Replacing residues in a minibinder against a DnaT-like protein

The starting design is a 68-residue minibinder that lays two helices against its target, a putative DnaT-like domain-containing protein from bacteria. Every structure and binding outcome here is predicted by computation, and none has been measured.

Target sequence: MSVTLTDDNSYVALDDANTYFNERLNVQSWDEAEDDDKKRALIMATTALDNLNFAGSKTDADQTLQFPRYDDASIPTEIEQATYESALALLDGVDIEFEKETMNLTEQRIGGVKVGYDSIVPAEHIIAGIPSYKAWLLLKPFLLSPDDIELFRI

Starting design: DKEELIEEFIEFMIEQVKRFLKVLKRKIKRSKKGNKKRAKKMIKRFGRRFLERMIEMLIAFILLLKEQ

The predicted pose of the binder on its target:
């Protein structure tokens, strides 16, 4: 019934996430969520991050999650912060599949309105399955493929 | 020409509203069981984000027209 965070399903602990969000301006989505929904968001965020193709190799080949890597004993701060930011976006109502479909339809119908107004959704993080642009910026340095590698889906 | 662009954009926006309504109905149907209060908050936030997206697309389109 209750949601449990483990080393196999989350990069972070709930208490650590609460500490992070106490130091962040937050419009309410985290604070309004019940603990089980916070945990669900962290698990979903971890899964989204774990689907990415990171550089290097797992510290332990048998570990479930992709981090730590290389021979590090701990998870990088950037990965933890990306997990928090992705969870927040999910609680804010981001629906990745709906957003991906929106982007595909936009490119097909109106030729990709490329706005000089960068506050409009950057396509990369949605295509990658990451619900937060801020999380995406934290994750990019860890990815295997070169930044900006085009991923075209027909 | 601008008239064709406007017509295509209007059709696109209508399609997005239709798609949103289908997803919204599905989310409401799935919320019948379990934590109804939680589901209501998530559905409301989903709708708010969609409205924000529509506004952003409209603004982007207007800026595109001005550069034409």

The binder's first helix follows the target from F98 to I110, with binder F12 against target L105 and T106, and binder E11 and E15 paired with target R109. The second helix runs from target D37, past L91 to D95, and on to I120 and V121. Side chains from both helices gather around target F98. Each round is compared with the working design, the best so far, which at first is the starting design.

1. What does Q16->L do in the first helix, where the binder's glutamine only grazes target T102 and L105? The predicted effect is neutral, and the working design stays. Leucine settles against those residues, and binder E15 meets L105. However, E15 loses its salt bridge to target R109 and binder R19 lets go of target F98, so gains and losses may cancel.

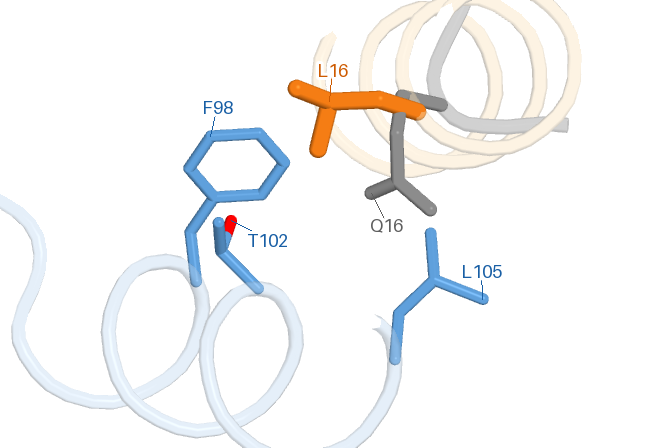
Q16->L beside target F98, T102 and L105, with the old side chain in gray, the new one in orange and the target's residues in blue. Dashes in these pictures mark polar contacts in a single prediction; the description keeps to bonds found in a majority of the models.

2. How does N35->H fare in the binder's loop, where asparagine brushes target E34? Predicted binding is essentially unchanged, and the replacement is set aside. Histidine makes no lasting contact with the target, and there was probably little to lose.

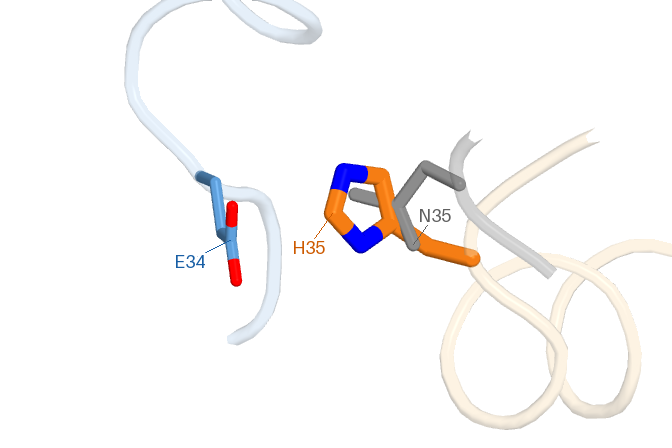
N35->H near target E34.

3. What follows from R45->W in the second helix? The binder's arginine lies against target S29 and D92, forms a salt bridge with E32 and hydrogen-bonds to the backbone of L91. The replacement is expected to hurt and is not kept. The variant has no reliable modelled placement, so its contacts cannot be read. A bulky ring plausibly suits this polar, acidic patch poorly.

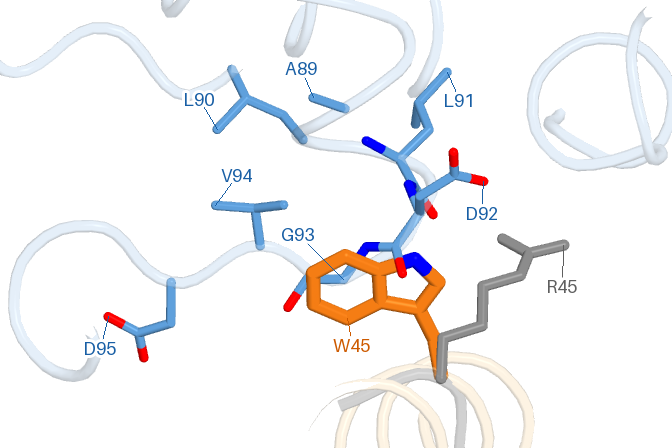
R45->W laid onto the earlier design's pose, with target residues A89 through D95.

4. Does N35->K matter, putting a positive charge where the binder's asparagine skims target E34? It is computed to make no real difference and is left out. Lysine finds no steady partner, perhaps because a charge on a loop can remain in water just as comfortably.

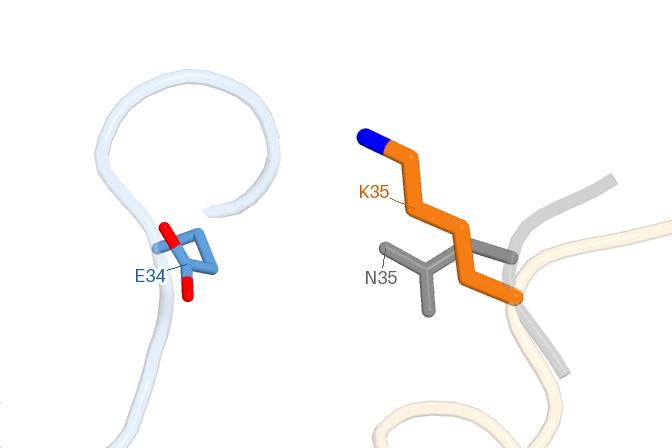
N35->K near target E34.

5. And R45->I, which exchanges the binder arginine touching target S29, E32, L91 and D92 for a branched hydrocarbon? This variant is predicted to bind worse, so arginine stays. Again the prediction settles on no trustworthy arrangement. Isoleucine is much smaller than tryptophan, which suggests that lost polar bonding matters here beyond any problem of bulk.

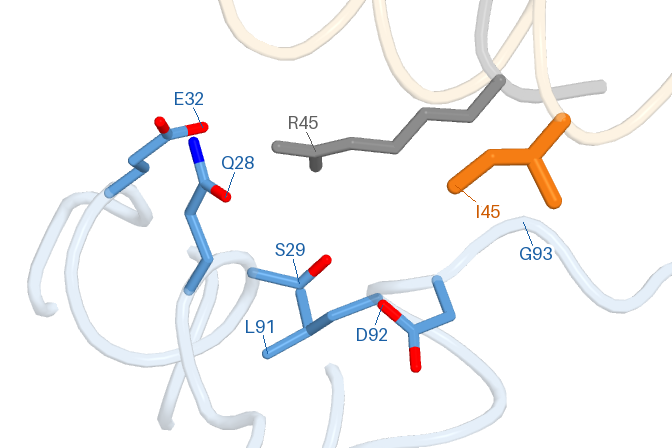
R45->I with target S29, E32, L91 and D92.

6. What comes of R53->K, where the binder's arginine pairs with target E99 and rests against V121? The computed effect is negligible, and the working design stands. Lysine keeps the charge but holds neither partner steadily, so these contacts seem to contribute little.

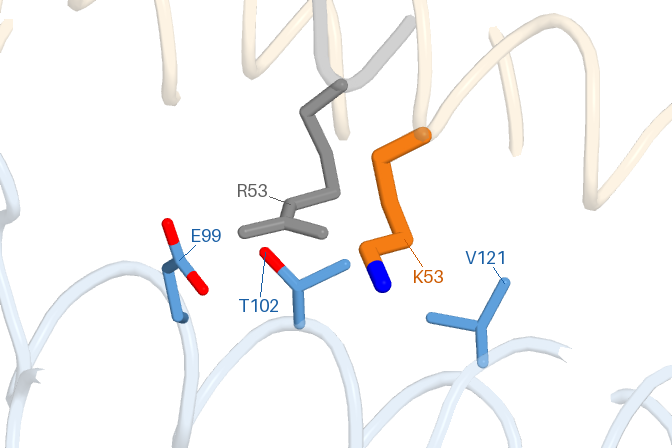
R53->K with target E99, T102 and V121.

7. How does R19->L play out? This first-helix arginine lies along target F98, E101, T102 and L105, with a salt bridge to E101 and hydrogen bonds to T102 and the F98 backbone. The predicted effect is positive, and L19 enters the working design. Leucine touches the same residues without the polar bonds. Binder F12 trades target I110 for V113, binder K41 bonds to the target's E32 backbone, and binder M57 reaches target I120. A compact nonpolar side chain probably suits the surface between F98 and L105 better than a charge that must shed water.

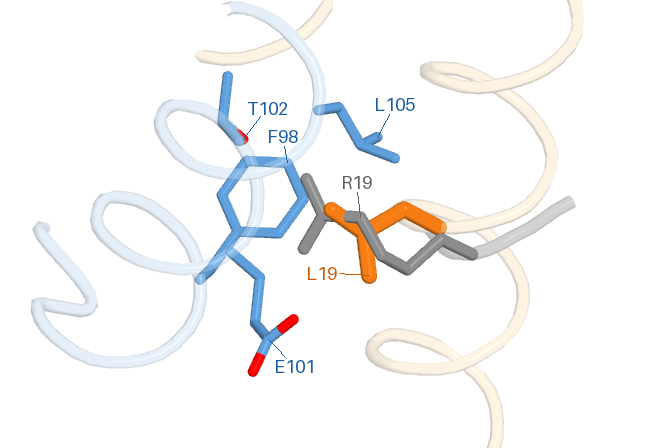
R19->L among target F98, E101, T102 and L105.

8. What about L64->W near the end of the second helix, where the binder's leucine sits against target G112? The replacement is computed to be favorable and is carried forward. Tryptophan covers target G111, G112 and V115, while binder A60 meets target G116 and binder F61 meets G112. Glycines leave the backbone exposed, likely offering a flat surface for a broad ring.

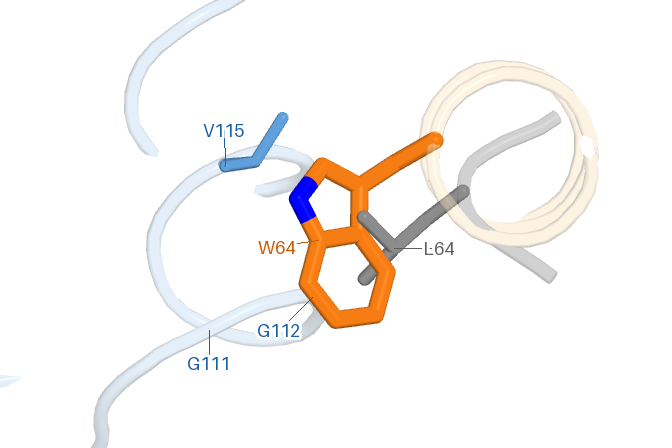
L64->W with target G111, G112 and V115.

9. Where does R45->N lead, given the binder arginine's contacts with target S29, E32, D92 and the L91 backbone? It is expected to help, and N45 joins the working design. Asparagine retains the hydrogen bond to L91 and the contact with D92, though not the salt bridge. Binder R48 now bonds to the D92 backbone, and binder R38 touches target R40. Taken with the tryptophan and isoleucine results on the earlier design, this suggests that the position needs a well-placed hydrogen-bond donor more than a charge.

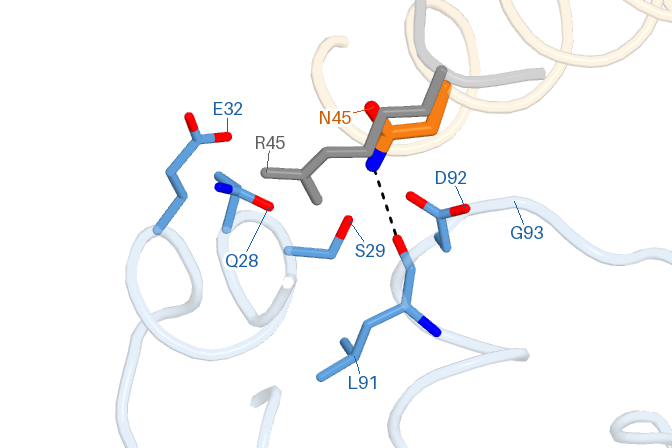
R45->N with target S29, E32, L91 and D92.

10. What does E15->D do, shortening a binder acid that pairs with target R109? Predicted binding holds level, and glutamate stays. Aspartate preserves the salt bridge and also touches target L105, so either length appears able to reach the arginine.

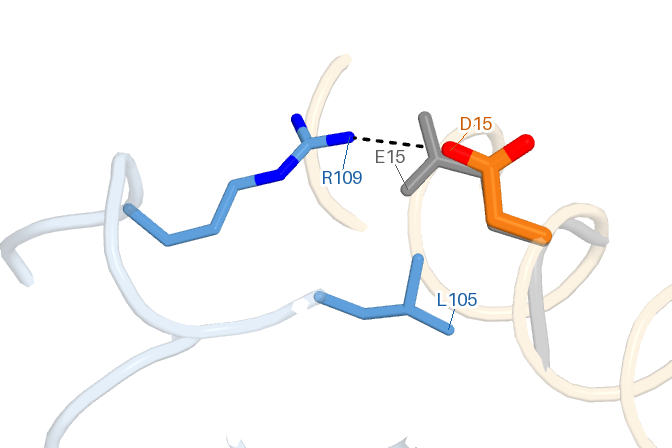
E15->D with target L105 and R109.

11. How does K27->R fare, where the first-helix lysine forms a salt bridge with target D95? The predicted effect is strongly negative, and lysine is retained. Arginine makes the same salt bridge, so the contacts do not explain the drop. Conserving a charge and its partner does not guarantee the same outcome.

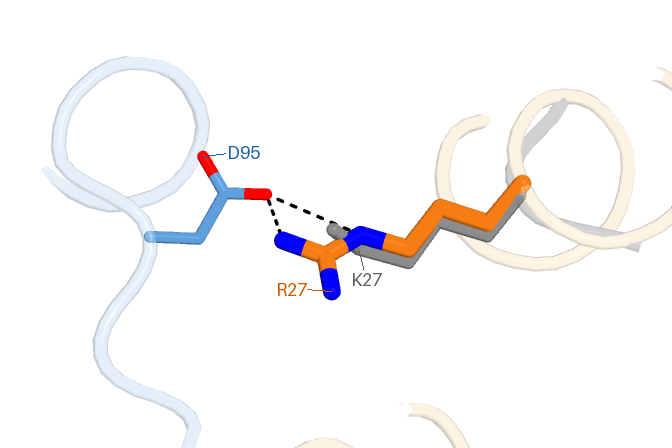
K27->R beside target D95.

12. What happens with E15->D/R38->S/M42->L together? Binder E15 pairs with target R109, binder R38 pairs with target D37 but also lies against target R40, and binder M42 touches target L91. The combination is predicted to bind better, and all three replacements are adopted. D15 keeps its salt bridge and adds target L105, S38 hydrogen-bonds to D37, and L42 stays against L91. Removing the repulsion between arginines may contribute. E15->D was neutral alone, but the other two are never tested separately, so no single replacement can take the credit.

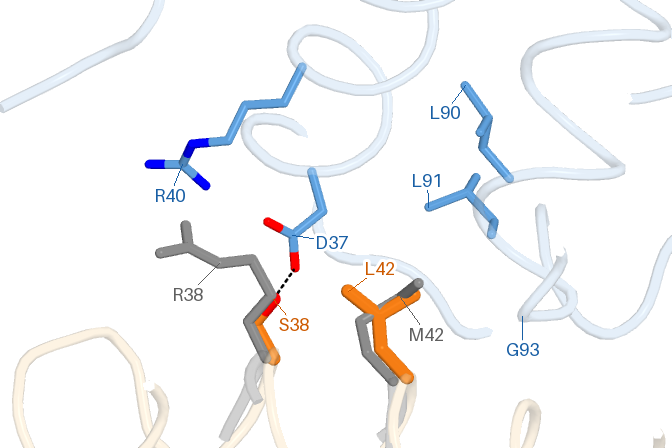
R38->S and M42->L with target D37, R40, L90 and L91.

13. What is the result of E8->N, where the binder's first-helix glutamate lies against target R109 and forms a salt bridge with it? The replacement is computed to be unfavorable and is dropped. Asparagine has no steady hold on the target. Binder M57, F61 and W64 also lose contact with target I120, G112 and G111, respectively. The charge pair may help anchor this end of both helices.

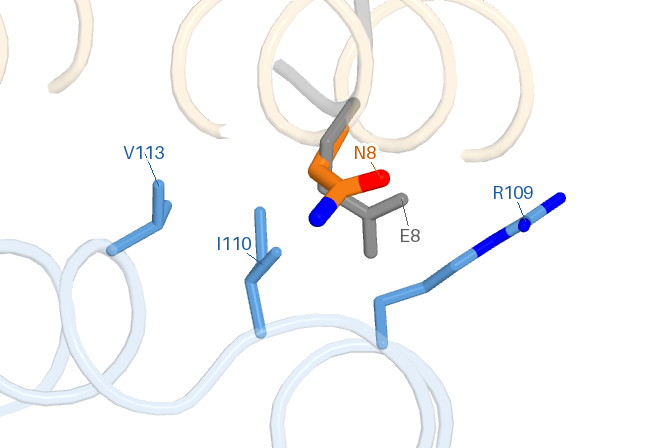
E8->N with target R109, I110 and V113.

14. Does K41->R change anything, where the second-helix lysine hydrogen-bonds to the backbone of target E32? The predicted effect is close to nil, so lysine remains. Arginine keeps the bond and leans against E32 as well. Either long, basic side chain seems adequate.

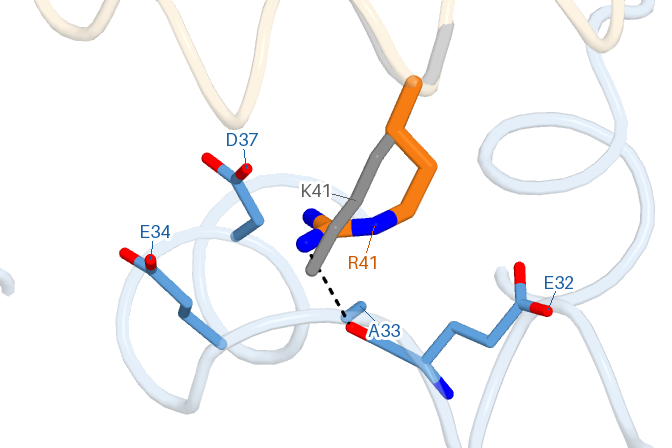
K41->R with target E32, A33, E34 and D37.

15. What does K22->R/K41->R/E56->F bring? Binder K22 has no regular target contact, K41 bonds to the target's E32 backbone, and E56 lies against target I120. The set is expected neither to help nor to hurt, and none of it is kept. R22 grazes target E101, R41 keeps its bond while adding contact with E32 and a salt bridge to target D37, and F56 rests on I120. These may be peripheral contacts, though opposing effects could also be hidden in the combination.

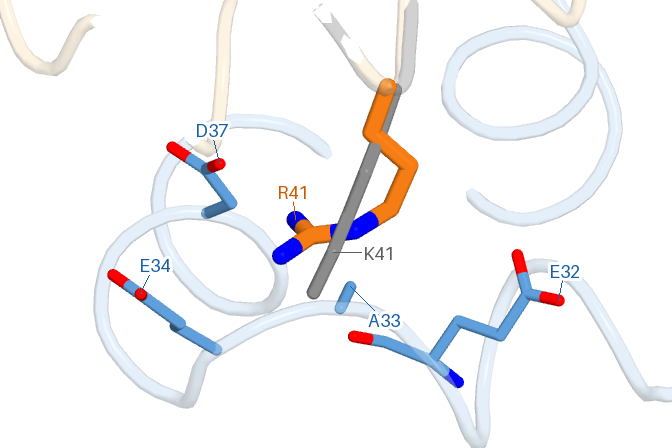
K41->R, one of this round's replacements, with target E32, E34 and D37.

16. How does Q16->L behave now that binder position 19 is leucine and the glutamine rests against target T102? Once more the computed effect is neutral, and glutamine stays. Leucine touches T102 too, while binder W64 slips off target G111. Extra hydrophobicity here appears to offer nothing in either setting.

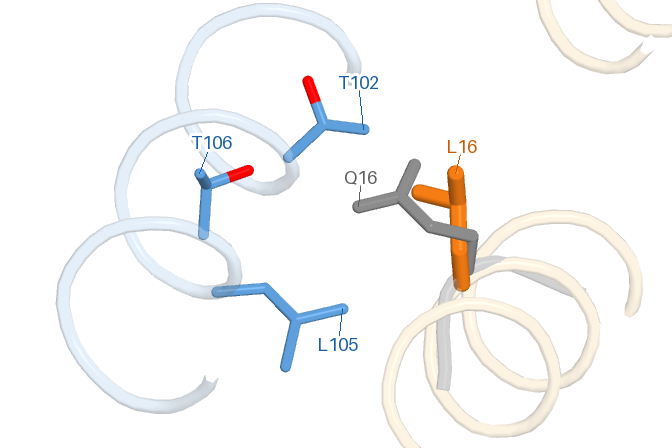
Q16->L with target T102, L105 and T106.

17. What follows from L19->F/F46->Y/R49->Y? Binder L19 touches target F98, E101, T102 and L105, and binder F46 touches target D95 and F98. Binder R49 pairs with target D92 and lies along G93 and V94. The variant is predicted to bind much worse and is discarded.

The binder shifts. F19 moves to target E97, F98 and E101, and Y46 keeps only D95. Y49 loses the salt bridge, spreads over G93 to D95 and F98, and hydrogen-bonds to target E99. Binder Q16, A60 and W64 gain contacts, but binder F20 leaves F98, and binder F9 and F12 leave target V113. Crowding around F98 is a plausible cause, although no one replacement can be blamed.

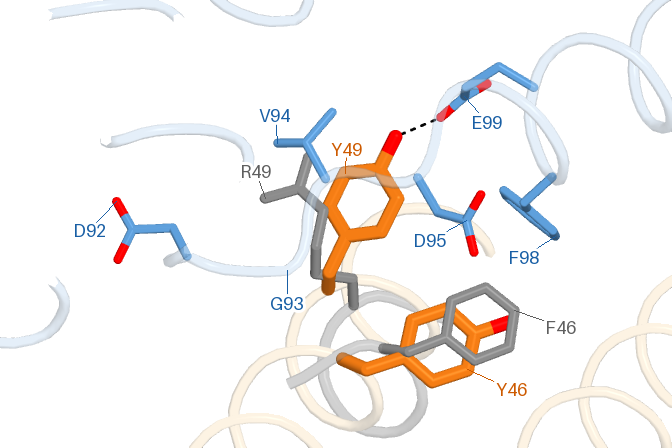
R49->Y and F46->Y with target D92, V94, D95, F98 and E99.

18. What does R48->N do, where the second-helix arginine grips target D92 through a salt bridge and a backbone hydrogen bond? It is expected to hurt badly, so arginine is kept. Asparagine makes no lasting target contact, binder R49 loses its own salt bridge to D92, and binder F61 leaves target G112. This position probably needs arginine's reach and charge, unlike position 45 one turn away.

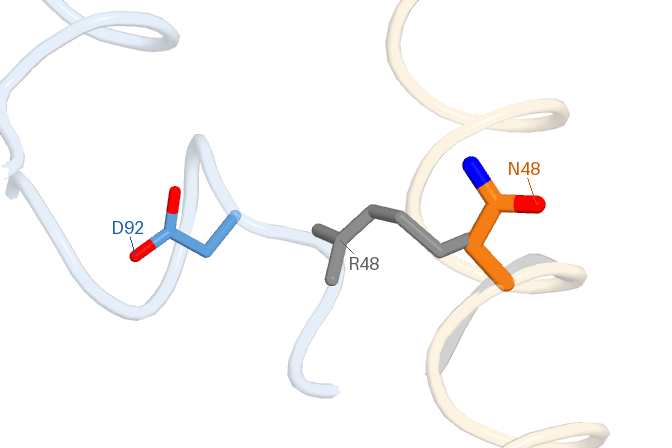
R48->N beside target D92.

19. How does E8->D fare, where the binder's glutamate rests against target R109 and pairs with its charge? The variant is predicted to bind about equally, and glutamate stays. Aspartate gives up the close packing but keeps the salt bridge. Set beside the similarly sized asparagine of round 13, it suggests that charge matters more than length here.

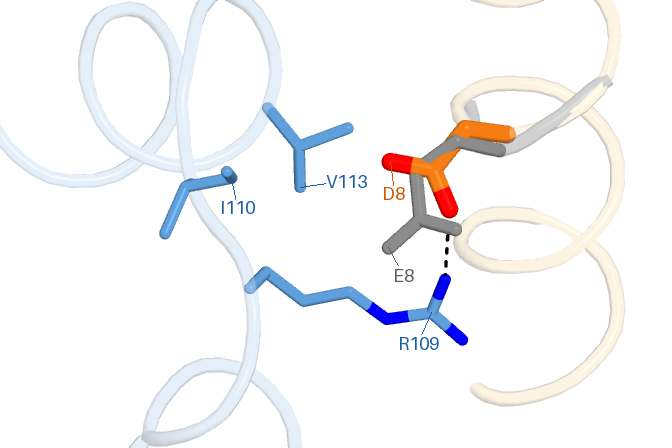
E8->D with target R109, I110 and V113.

The best design overall is the working design from round 12, which carries E15->D/R19->L/R38->S/M42->L/R45->N/L64->W. It is predicted to bind far better than the starting design, and its interface is modelled with confidence.

Final design: DKEELIEEFIEFMIDQVKLFLKVLKRKIKRSKKGNKKSAKKLIKNFGRRFLERMIEMLIAFILWLKEQ

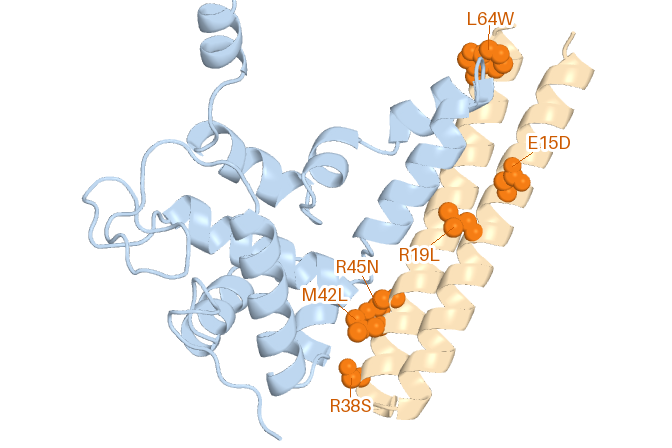
The whole final complex, with the target in pale blue, the binder in pale orange and the side chains that differ from the start as orange spheres.

For this target, the predictions favor a nonpolar center flanked by specific polar contacts. Binder L19, F20, V23, F46 and F50 surround target F98, with leucine preferred to arginine at 19. Toward one end, binder F9 and F12 cover target V113, and a broad ring at binder position 64 suits target G111, G112 and V115.

Among the polar positions, they favor an acid of either length at binder 8 and 15 for target R109, and lysine at 27 for target D95. Binder 45 does best with asparagine, a small hydrogen-bond donor facing the target's L91 backbone, and binder 48 with arginine for target D92. Serine at 38 and leucine at 42 are supported only as part of a combination. Binder positions 16, 35, 41 and 53 tolerate the replacements tried, without predicted gain.

The predictions argue against tryptophan or isoleucine at binder 45, removing the charge at 8 or 48, arginine at 27, and enlarging the rings or adding new ones at 19, 46 and 49 all at once.